Designing a minibinder against GreA

The target is transcription elongation factor GreA from Bdellovibrionota.

Target sequence: MAQDTLTSILPITFRGKLMLESELKKLIHEERPQIIKAIEEARAHGDISENAEYDAAKERQGMIEGRIGEIQGKLAGVEAVDPATIKADKIVFGASVEIQDTETDEKSNYQIVGVDEADVKKGMISIISPLSRAMIGKKVADLVTVQSPKGDKEYEILAFKYV

Starting binder sequence: SREEFEKILEKIVKALGDKELEEQFKNFKEAENDQEAYLIFLFMILIVKDKYYKKIKEILLLILFQ

This is the structural model for those sequences.
């Protein structure tokens, strides 16, 4: 699959890129040295072949190294966009959108962000999520429908801004 | 030129026959400025990647099942 050349252009917010870079630095400069030291200390405490402390430390090391590689791969494939600089008359990547469930009248606020920075708890939804895909290209007062296993949900676009 | 690019992109979108891409191509043409058009174009690339990735994954699964 020729995914790496053309697929290395993925949008992310500047804040999301900085968050990934910060996590990478912490993993490389703090977590990695700490786990190397923990492994060395576990070896000093007993026979490696029967040492649960050593085995746990090795497992954690693998998780740390795996996450480092994952973040490095993600950063290689992103294009940072500053939502505050966007000038658009419709919803595109980076929009902060207020929507209302037309059945329950419940209001929600989401920002459409990159896949690797999405966090629904913080109101940041991935550009490729069903809701985001339904909202791209829409304007205030437009209705969007999102399919789910329990049936379709309909939302009204109340407002959007680029901040 | 932007007009020449749009004609080429239109042919590709029609050849693929994908409703989601056709809708976003309309949004791309109606964009108010180059930045808006570019962000919509990037989104169209993501749609192609998502659907292309699924097709490749399905083909690989078919091979493994045989």
């Amino acid at each position: 699959m020729a995914q790496d050349t053309l697929t290395s252009i993925l949008p992310i917010t500047f804040r999301g890129k900085l968050m990934l870079e910060s996590e990478l630095k912490k993993l490389i400069h703090e977590e990695r040295p700490q786990i190397i030291k923990a492994i060395e200390e576990a070896r000093a405490h007993g026979d490696i072949s029967e040492n649960a402390e050593y085995d746990a430390a090795k497992e954690r090391q693998g998780m740390i190294e795996g996450r480092i590689g994952e973040i490095q791969g993600k950063l290689a494939g992103v294009e940072a966009v500053d939502p505050a600089t966007i000038k658009a008359d419709k919803i595109v990547f980076g929009a902060s959108v207020e929507i209302q469930d037309t059945e329950t009248d419940e209001k929600s606020n989401y920002q459409i962000v990159g896949v690797d920075e999405a966090d629904v708890k913080k109101g940041m939804i991935s550009i490729i999520s069903p809701l985001s895909r339904a909202m791209i290209g829409k304007k205030v007062a437009d209705l969007v429908t999102v399919q789910s296993p329990k049936g379709d949900k309909e939302y009204e676009i109340l407002a959007f801004k680029y901040v | 030129s932007r007009e020449e690019f749009e004609k080429i992109l239109e042919k590709i979108v029609k050849a693929l026959g994908d409703k989601e891409l056709e809708e976003q191509f309309k949004n791309f043409k109606e964009a108010e400025n180059d930045q808006e058009a570019y962000l919509i174009f990037l989104f169209m690339i993501l749609i192609v990647k998502d659907k292309y990735y699924k097709k490749i994954k399905e083909i690989l699964l078919l091979i493994l099942f045989q």

All structures and outcomes here are computed, and none comes from a binding measurement.

Round 1 makes E20R+E23L in the binder's second helix, and predicted binding is weaker. Glu20 and Glu23 form salt bridges with target Arg133 and Lys138, whereas the variant cannot be placed reliably. Removing both acids and putting a positive charge near Arg133 probably spoils the charge match. The starting design remains the incumbent.

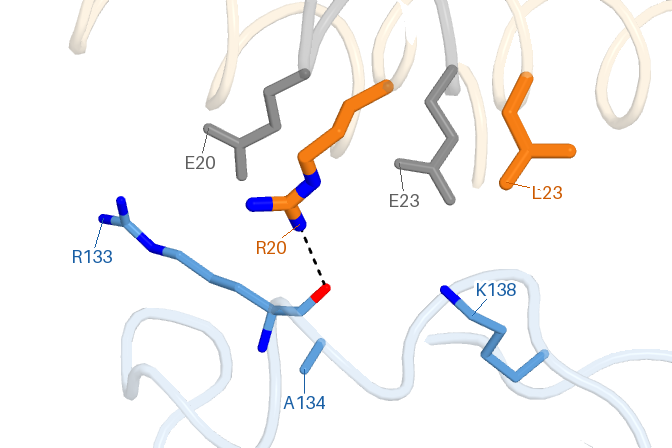
E20R+E23L, with old side chains in gray, new ones in orange, and target Arg133, Ala134 and Lys138 in blue. Only one of the repeated predictions is pictured each time, with dashes for its possible hydrogen bonds; the text goes by what most predictions agree on, which may be fewer bonds.

Round 2 tries E30M+I40T, which makes predicted binding much weaker. Binder Glu30 only grazes target Lys90, while Ile40, on the third helix, rests against target Val92. No dependable binding arrangement emerges. A smaller, polar threonine may cover Val92 poorly, though either mutation could be responsible.

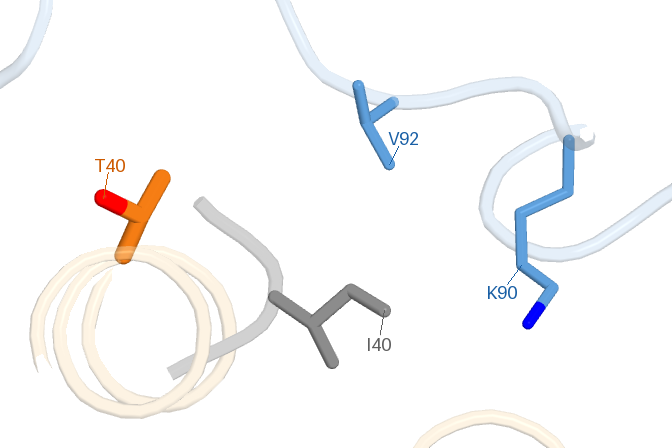
I40T near target Lys90 and Val92, with the variant superimposed on the earlier design's pose.

With E20L+K49R in round 3, predicted binding is stronger. Leu20 gives up the salt bridge to target Arg133. On the third helix, Lys49 only brushes target Thr7 and Leu10, but Arg49 hydrogen bonds to the backbone of target Ile9. Binder Phe5 and Phe41 also gain contacts with target Ala2 and Thr5. These gains plausibly outweigh the lost bridge, and the variant becomes the incumbent.

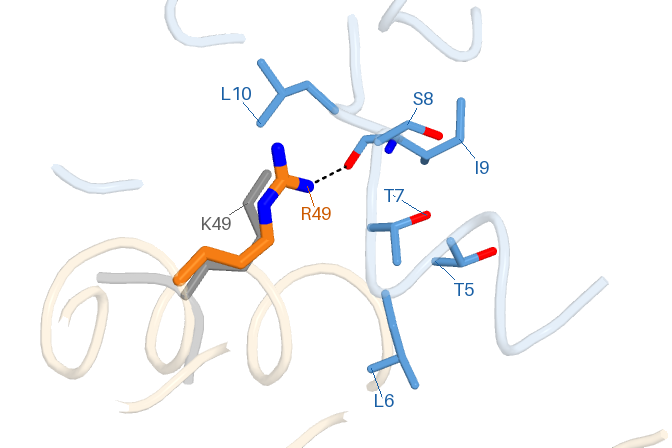
K49R beside the target stretch from Thr5 to Leu10.

Round 4 introduces Q24E on the second helix, and predicted binding weakens sharply. Gln24 hydrogen bonds to the backbone of target Ile136, whereas Glu24 merely lies against that residue. The side chains have similar shapes, so the likely cause is that charged glutamate cannot donate a hydrogen bond as an amide does.

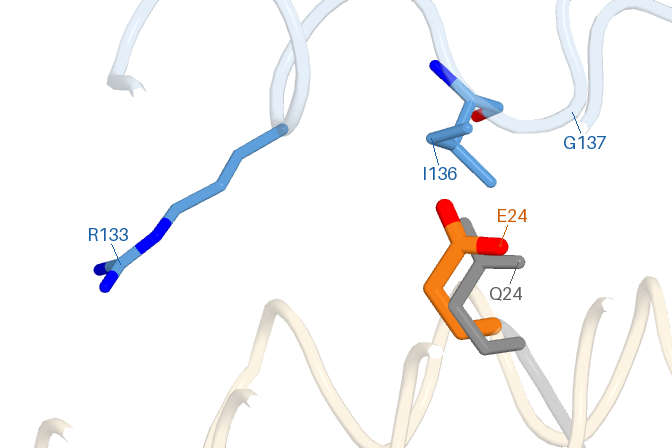
Q24E with target Arg133, Ile136 and Gly137.

In round 5, F43D+I45W on the third helix gives far weaker predicted binding. Phe43 sits against target Ile127, Arg133 and Ile136, and Ile45 against target Leu6. The variant's placement is uncertain. Burying a charge among isoleucines is probably costly, and tryptophan may be too bulky.

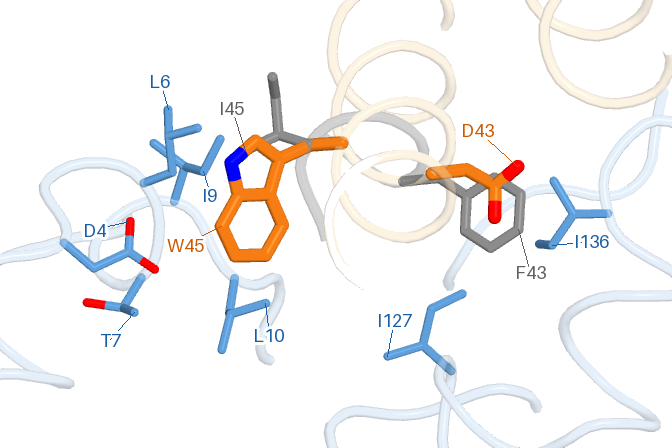
F43D+I45W among target residues including Leu6, Ile127 and Ile136.

Round 6 tests E23K+R49F, and predicted binding falls steeply, leaving no trustworthy model of the complex. Lysine puts a like charge where binder Glu23 pairs with target Lys138, and phenylalanine cannot reproduce the hydrogen bond from Arg49 to target Ile9. Both changes may contribute.

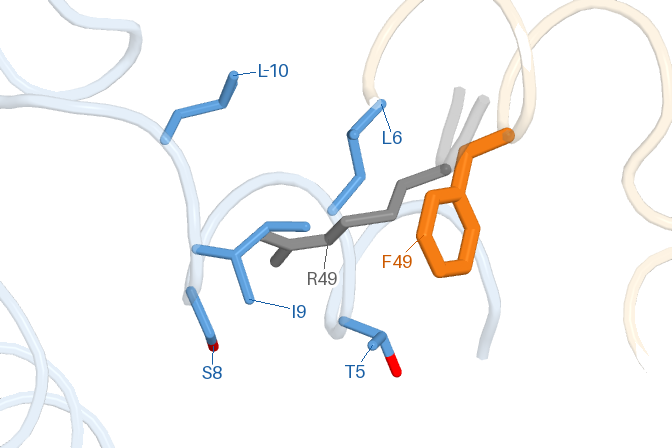
R49F near target Leu6, Ser8, Ile9 and Leu10.

Y38Q+L46Y, on the third helix, weakens predicted binding in round 7. Gln38 keeps the hydrogen bond to target Glu79 but loses the ring's packing. Leu46 lies against target Leu10, Pro11 and Ile127; Tyr46 keeps Leu10, reaches Leu6 and Ile128, and hydrogen bonds to Arg133. The binder shifts, trading some contacts at the target's N-terminus for others, which suggests that the larger side chain does not fit the original arrangement.

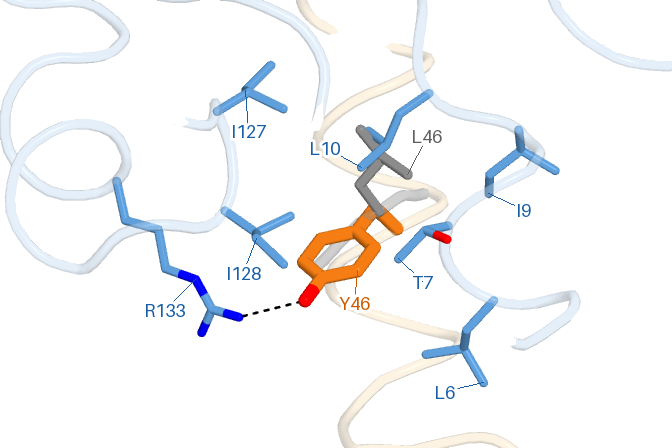
L46Y with target Leu6, Leu10, Ile127, Ile128 and Arg133.

Round 8 makes L20E+M44I, and predicted binding strengthens. Glu20 restores the salt bridge to target Arg133, and the retained Arg49 adds contact with target Ser8. Binder position 44, on the third helix, has no lasting target contact before or after. The bridge is the simplest explanation, although Ile44 could help indirectly. Both mutations enter the incumbent.

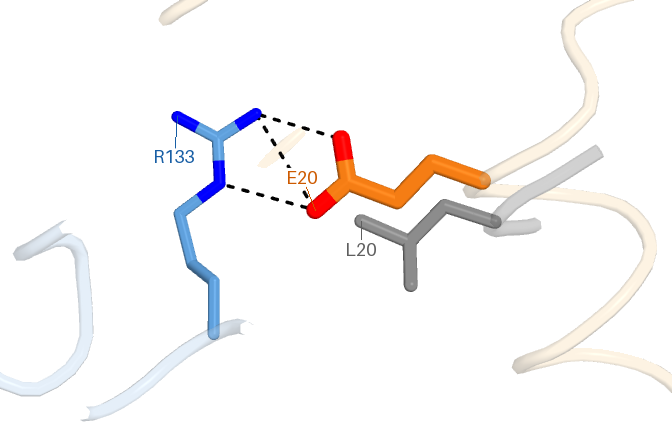
L20E opposite target Arg133.

Round 9 pairs Y38Q+L64M, giving weaker predicted binding. Tyr38 packs and hydrogen bonds with target Glu79, and Leu64, on the fourth helix, touches target Gln3; neither replacement holds a steady contact. Binder Arg49 also loses its bond to target Ile9. As Y38Q appears in both this variant and that of round 7, the tyrosine probably matters, though it is never changed alone.

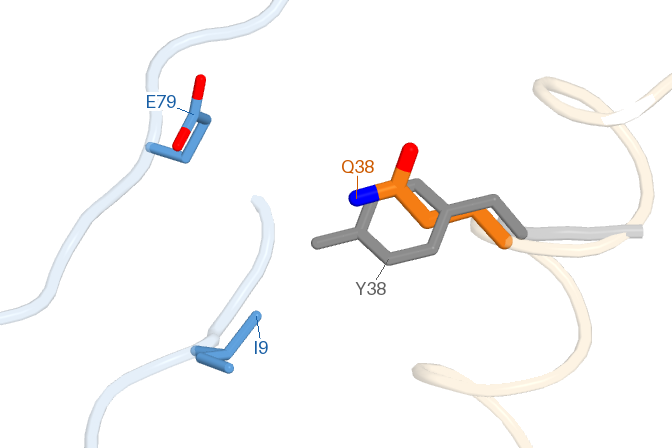
Y38Q beside target Ile9 and Glu79.

After L39P+R49K in round 10, predicted binding is much weaker. Leu39 nestles among target Val81, Ile86, Val92 and Phe93, and Arg49 bonds to the backbone of target Thr7 and Ile9. The variant finds no convincing position. Proline probably distorts the third helix and underfills the hydrophobic patch, while lysine offers fewer hydrogen bond donors than arginine.

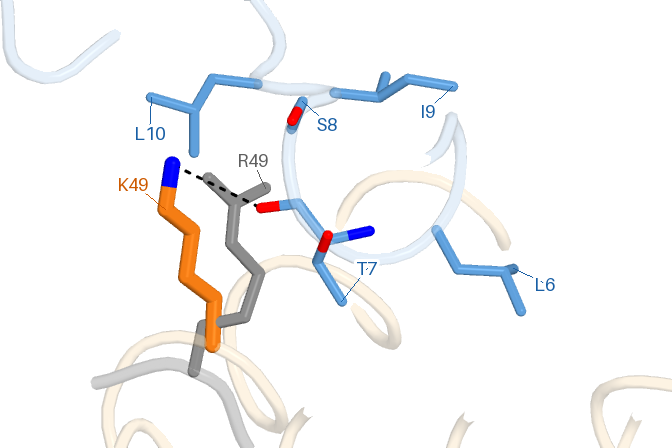
R49K along target residues Leu6 to Leu10.

Round 11 makes E32D in a binder loop, and predicted binding is essentially unchanged. The shorter acid no longer presses against target Asp89 but stays near its like charge. That packing appears to matter little, and the incumbent stays.

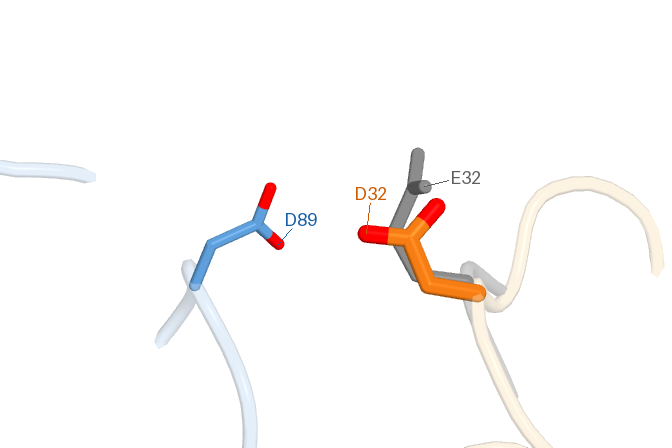
E32D next to target Asp89.

Round 12 brings Q35E+L46M to the third helix, and predicted binding declines. Glu35 keeps the hydrogen bond to the backbone of target Lys87 but loses contact with target Ile86. Met46 keeps leucine's partners and adds target Ile128. A charge beside Ile86, or methionine's flexibility, may cost more than that addition returns.

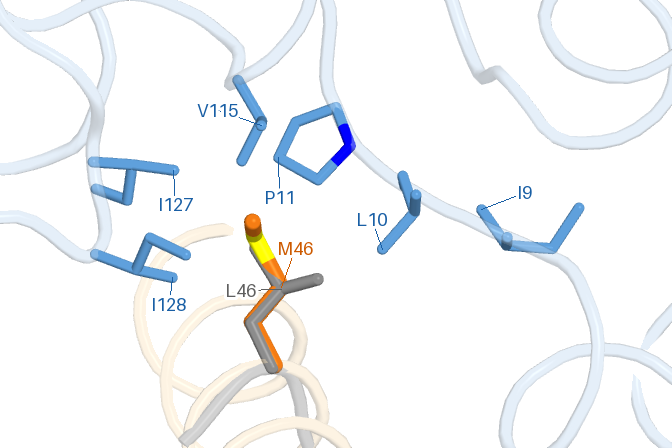
L46M with target Leu10, Pro11, Ile127 and Ile128.

In round 13, L60I+L64E on the fourth helix yields stronger predicted binding. Position 60 moves from target Leu6 and Thr7 to Gln3 and Leu6, while position 64 lets go of Gln3. These contacts do not explain the gain. Both mutations are carried forward.

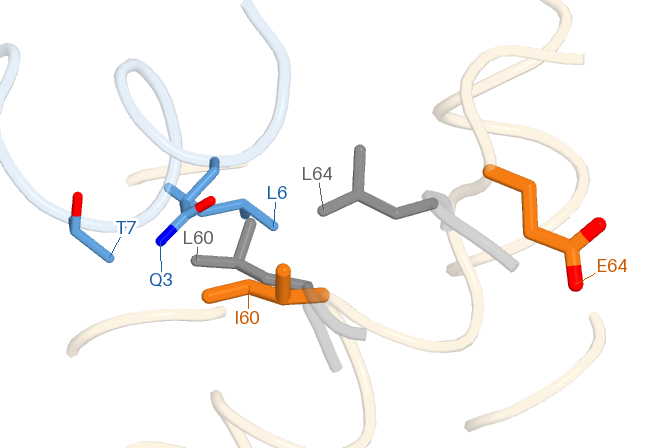
L60I+L64E near target Gln3, Leu6 and Thr7.

Round 14 tests E20Q alone, and predicted binding is weaker. The salt bridge to target Arg133 dwindles to a glancing contact. Because glutamine keeps glutamate's size but not its charge, the result points to the charge as the useful feature.

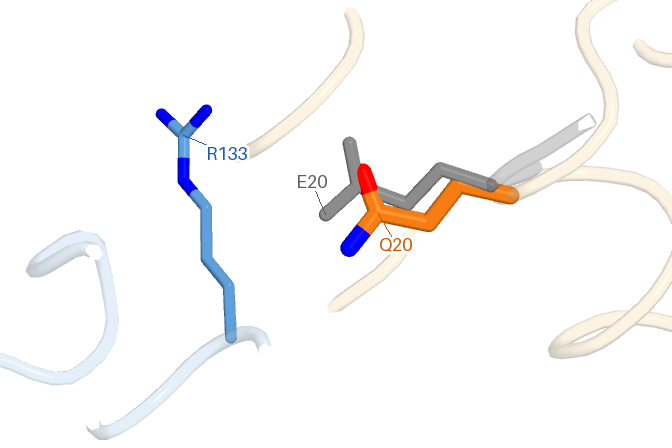
E20Q facing target Arg133.

With I40F in round 15, predicted binding grows stronger. Ile40 contacts only target Val92, whereas Phe40 also reaches Lys90, Ile136 and Gly137. Target Lys90 changes partners, leaving binder Glu36 for a salt bridge with Glu30 and a hydrogen bond with Asn27. The ring seems to fill space that isoleucine leaves open, and this variant takes over as incumbent.

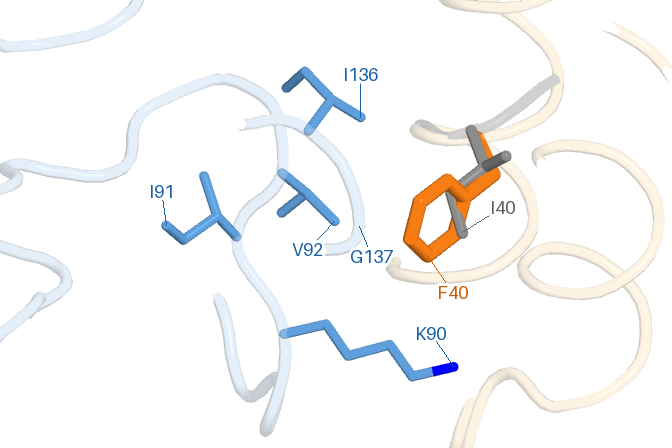
I40F among target Lys90, Val92, Ile136 and Gly137.

Round 16 tries L39M+I60M, which weakens predicted binding. Met39 keeps target Val81, Val92 and Phe93 but loses Ile86, while Met60 keeps target Gln3 and adds Leu6. Branched leucine may fit the hydrophobic patch better, but the two effects cannot be separated.

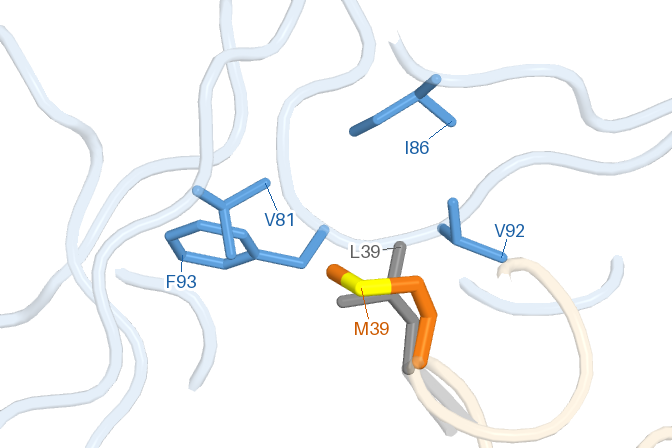
L39M with target Val81, Ile86, Val92 and Phe93.

Round 17 places D50F on the third helix, and predicted binding stays about the same. Asp50 forms a salt bridge with target Arg133, whereas Phe50 lies against Arg133 and Ile128. New packing apparently offsets the lost charge pair, and the incumbent is retained.

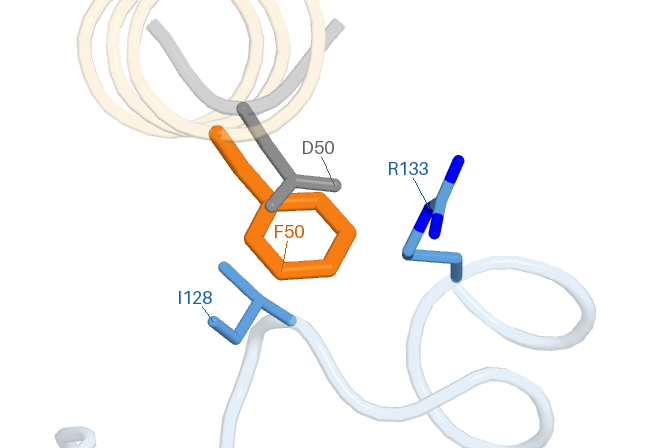
D50F beside target Ile128 and Arg133.

The best design overall comes from round 15. It carries I40F+M44I+K49R+L60I+L64E, its interface is modelled with confidence, and its predicted binding is far stronger than that of the starting design.

Final binder sequence: SREEFEKILEKIVKALGDKELEEQFKNFKEAENDQEAYLFFLFIILIVRDKYYKKIKEIILLIEFQ

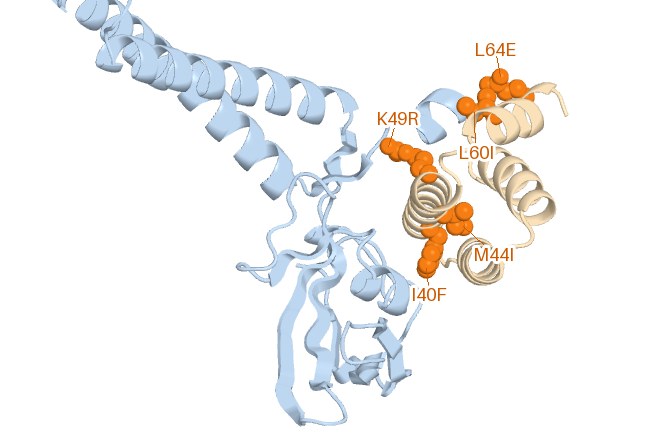
The final complex, with the target in pale blue, the binder in pale orange, and side chains that differ from the start as orange spheres.

Against GreA, the predictions favor a hydrophobic face on the binder's third helix: Leu39 in the patch around target Ile86 and Phe93, aromatic Phe40 over target Val92 and Ile136, and Phe43 and Leu46 against target Ile127. Around that face they favor acids at binder positions 20 and 23 for target Arg133 and Lys138, Tyr38 for target Glu79, and the hydrogen bond donors Gln24 and Arg49 for the target's backbone. Single mutations support the choices at 20, 24 and 40; the others rest on paired changes, as do the retained Ile44, Ile60 and Glu64.

Binder position 32 tolerates either acid, and position 50 accepts aspartate or phenylalanine. The predictions argue against neutralizing Glu20 or making Gln24 acidic and, less directly, against positive charges facing the target's basic residues, proline in the third helix, small polar or charged groups in its hydrophobic face, extra bulk at 45 or 46, and methionine in place of its interface leucines.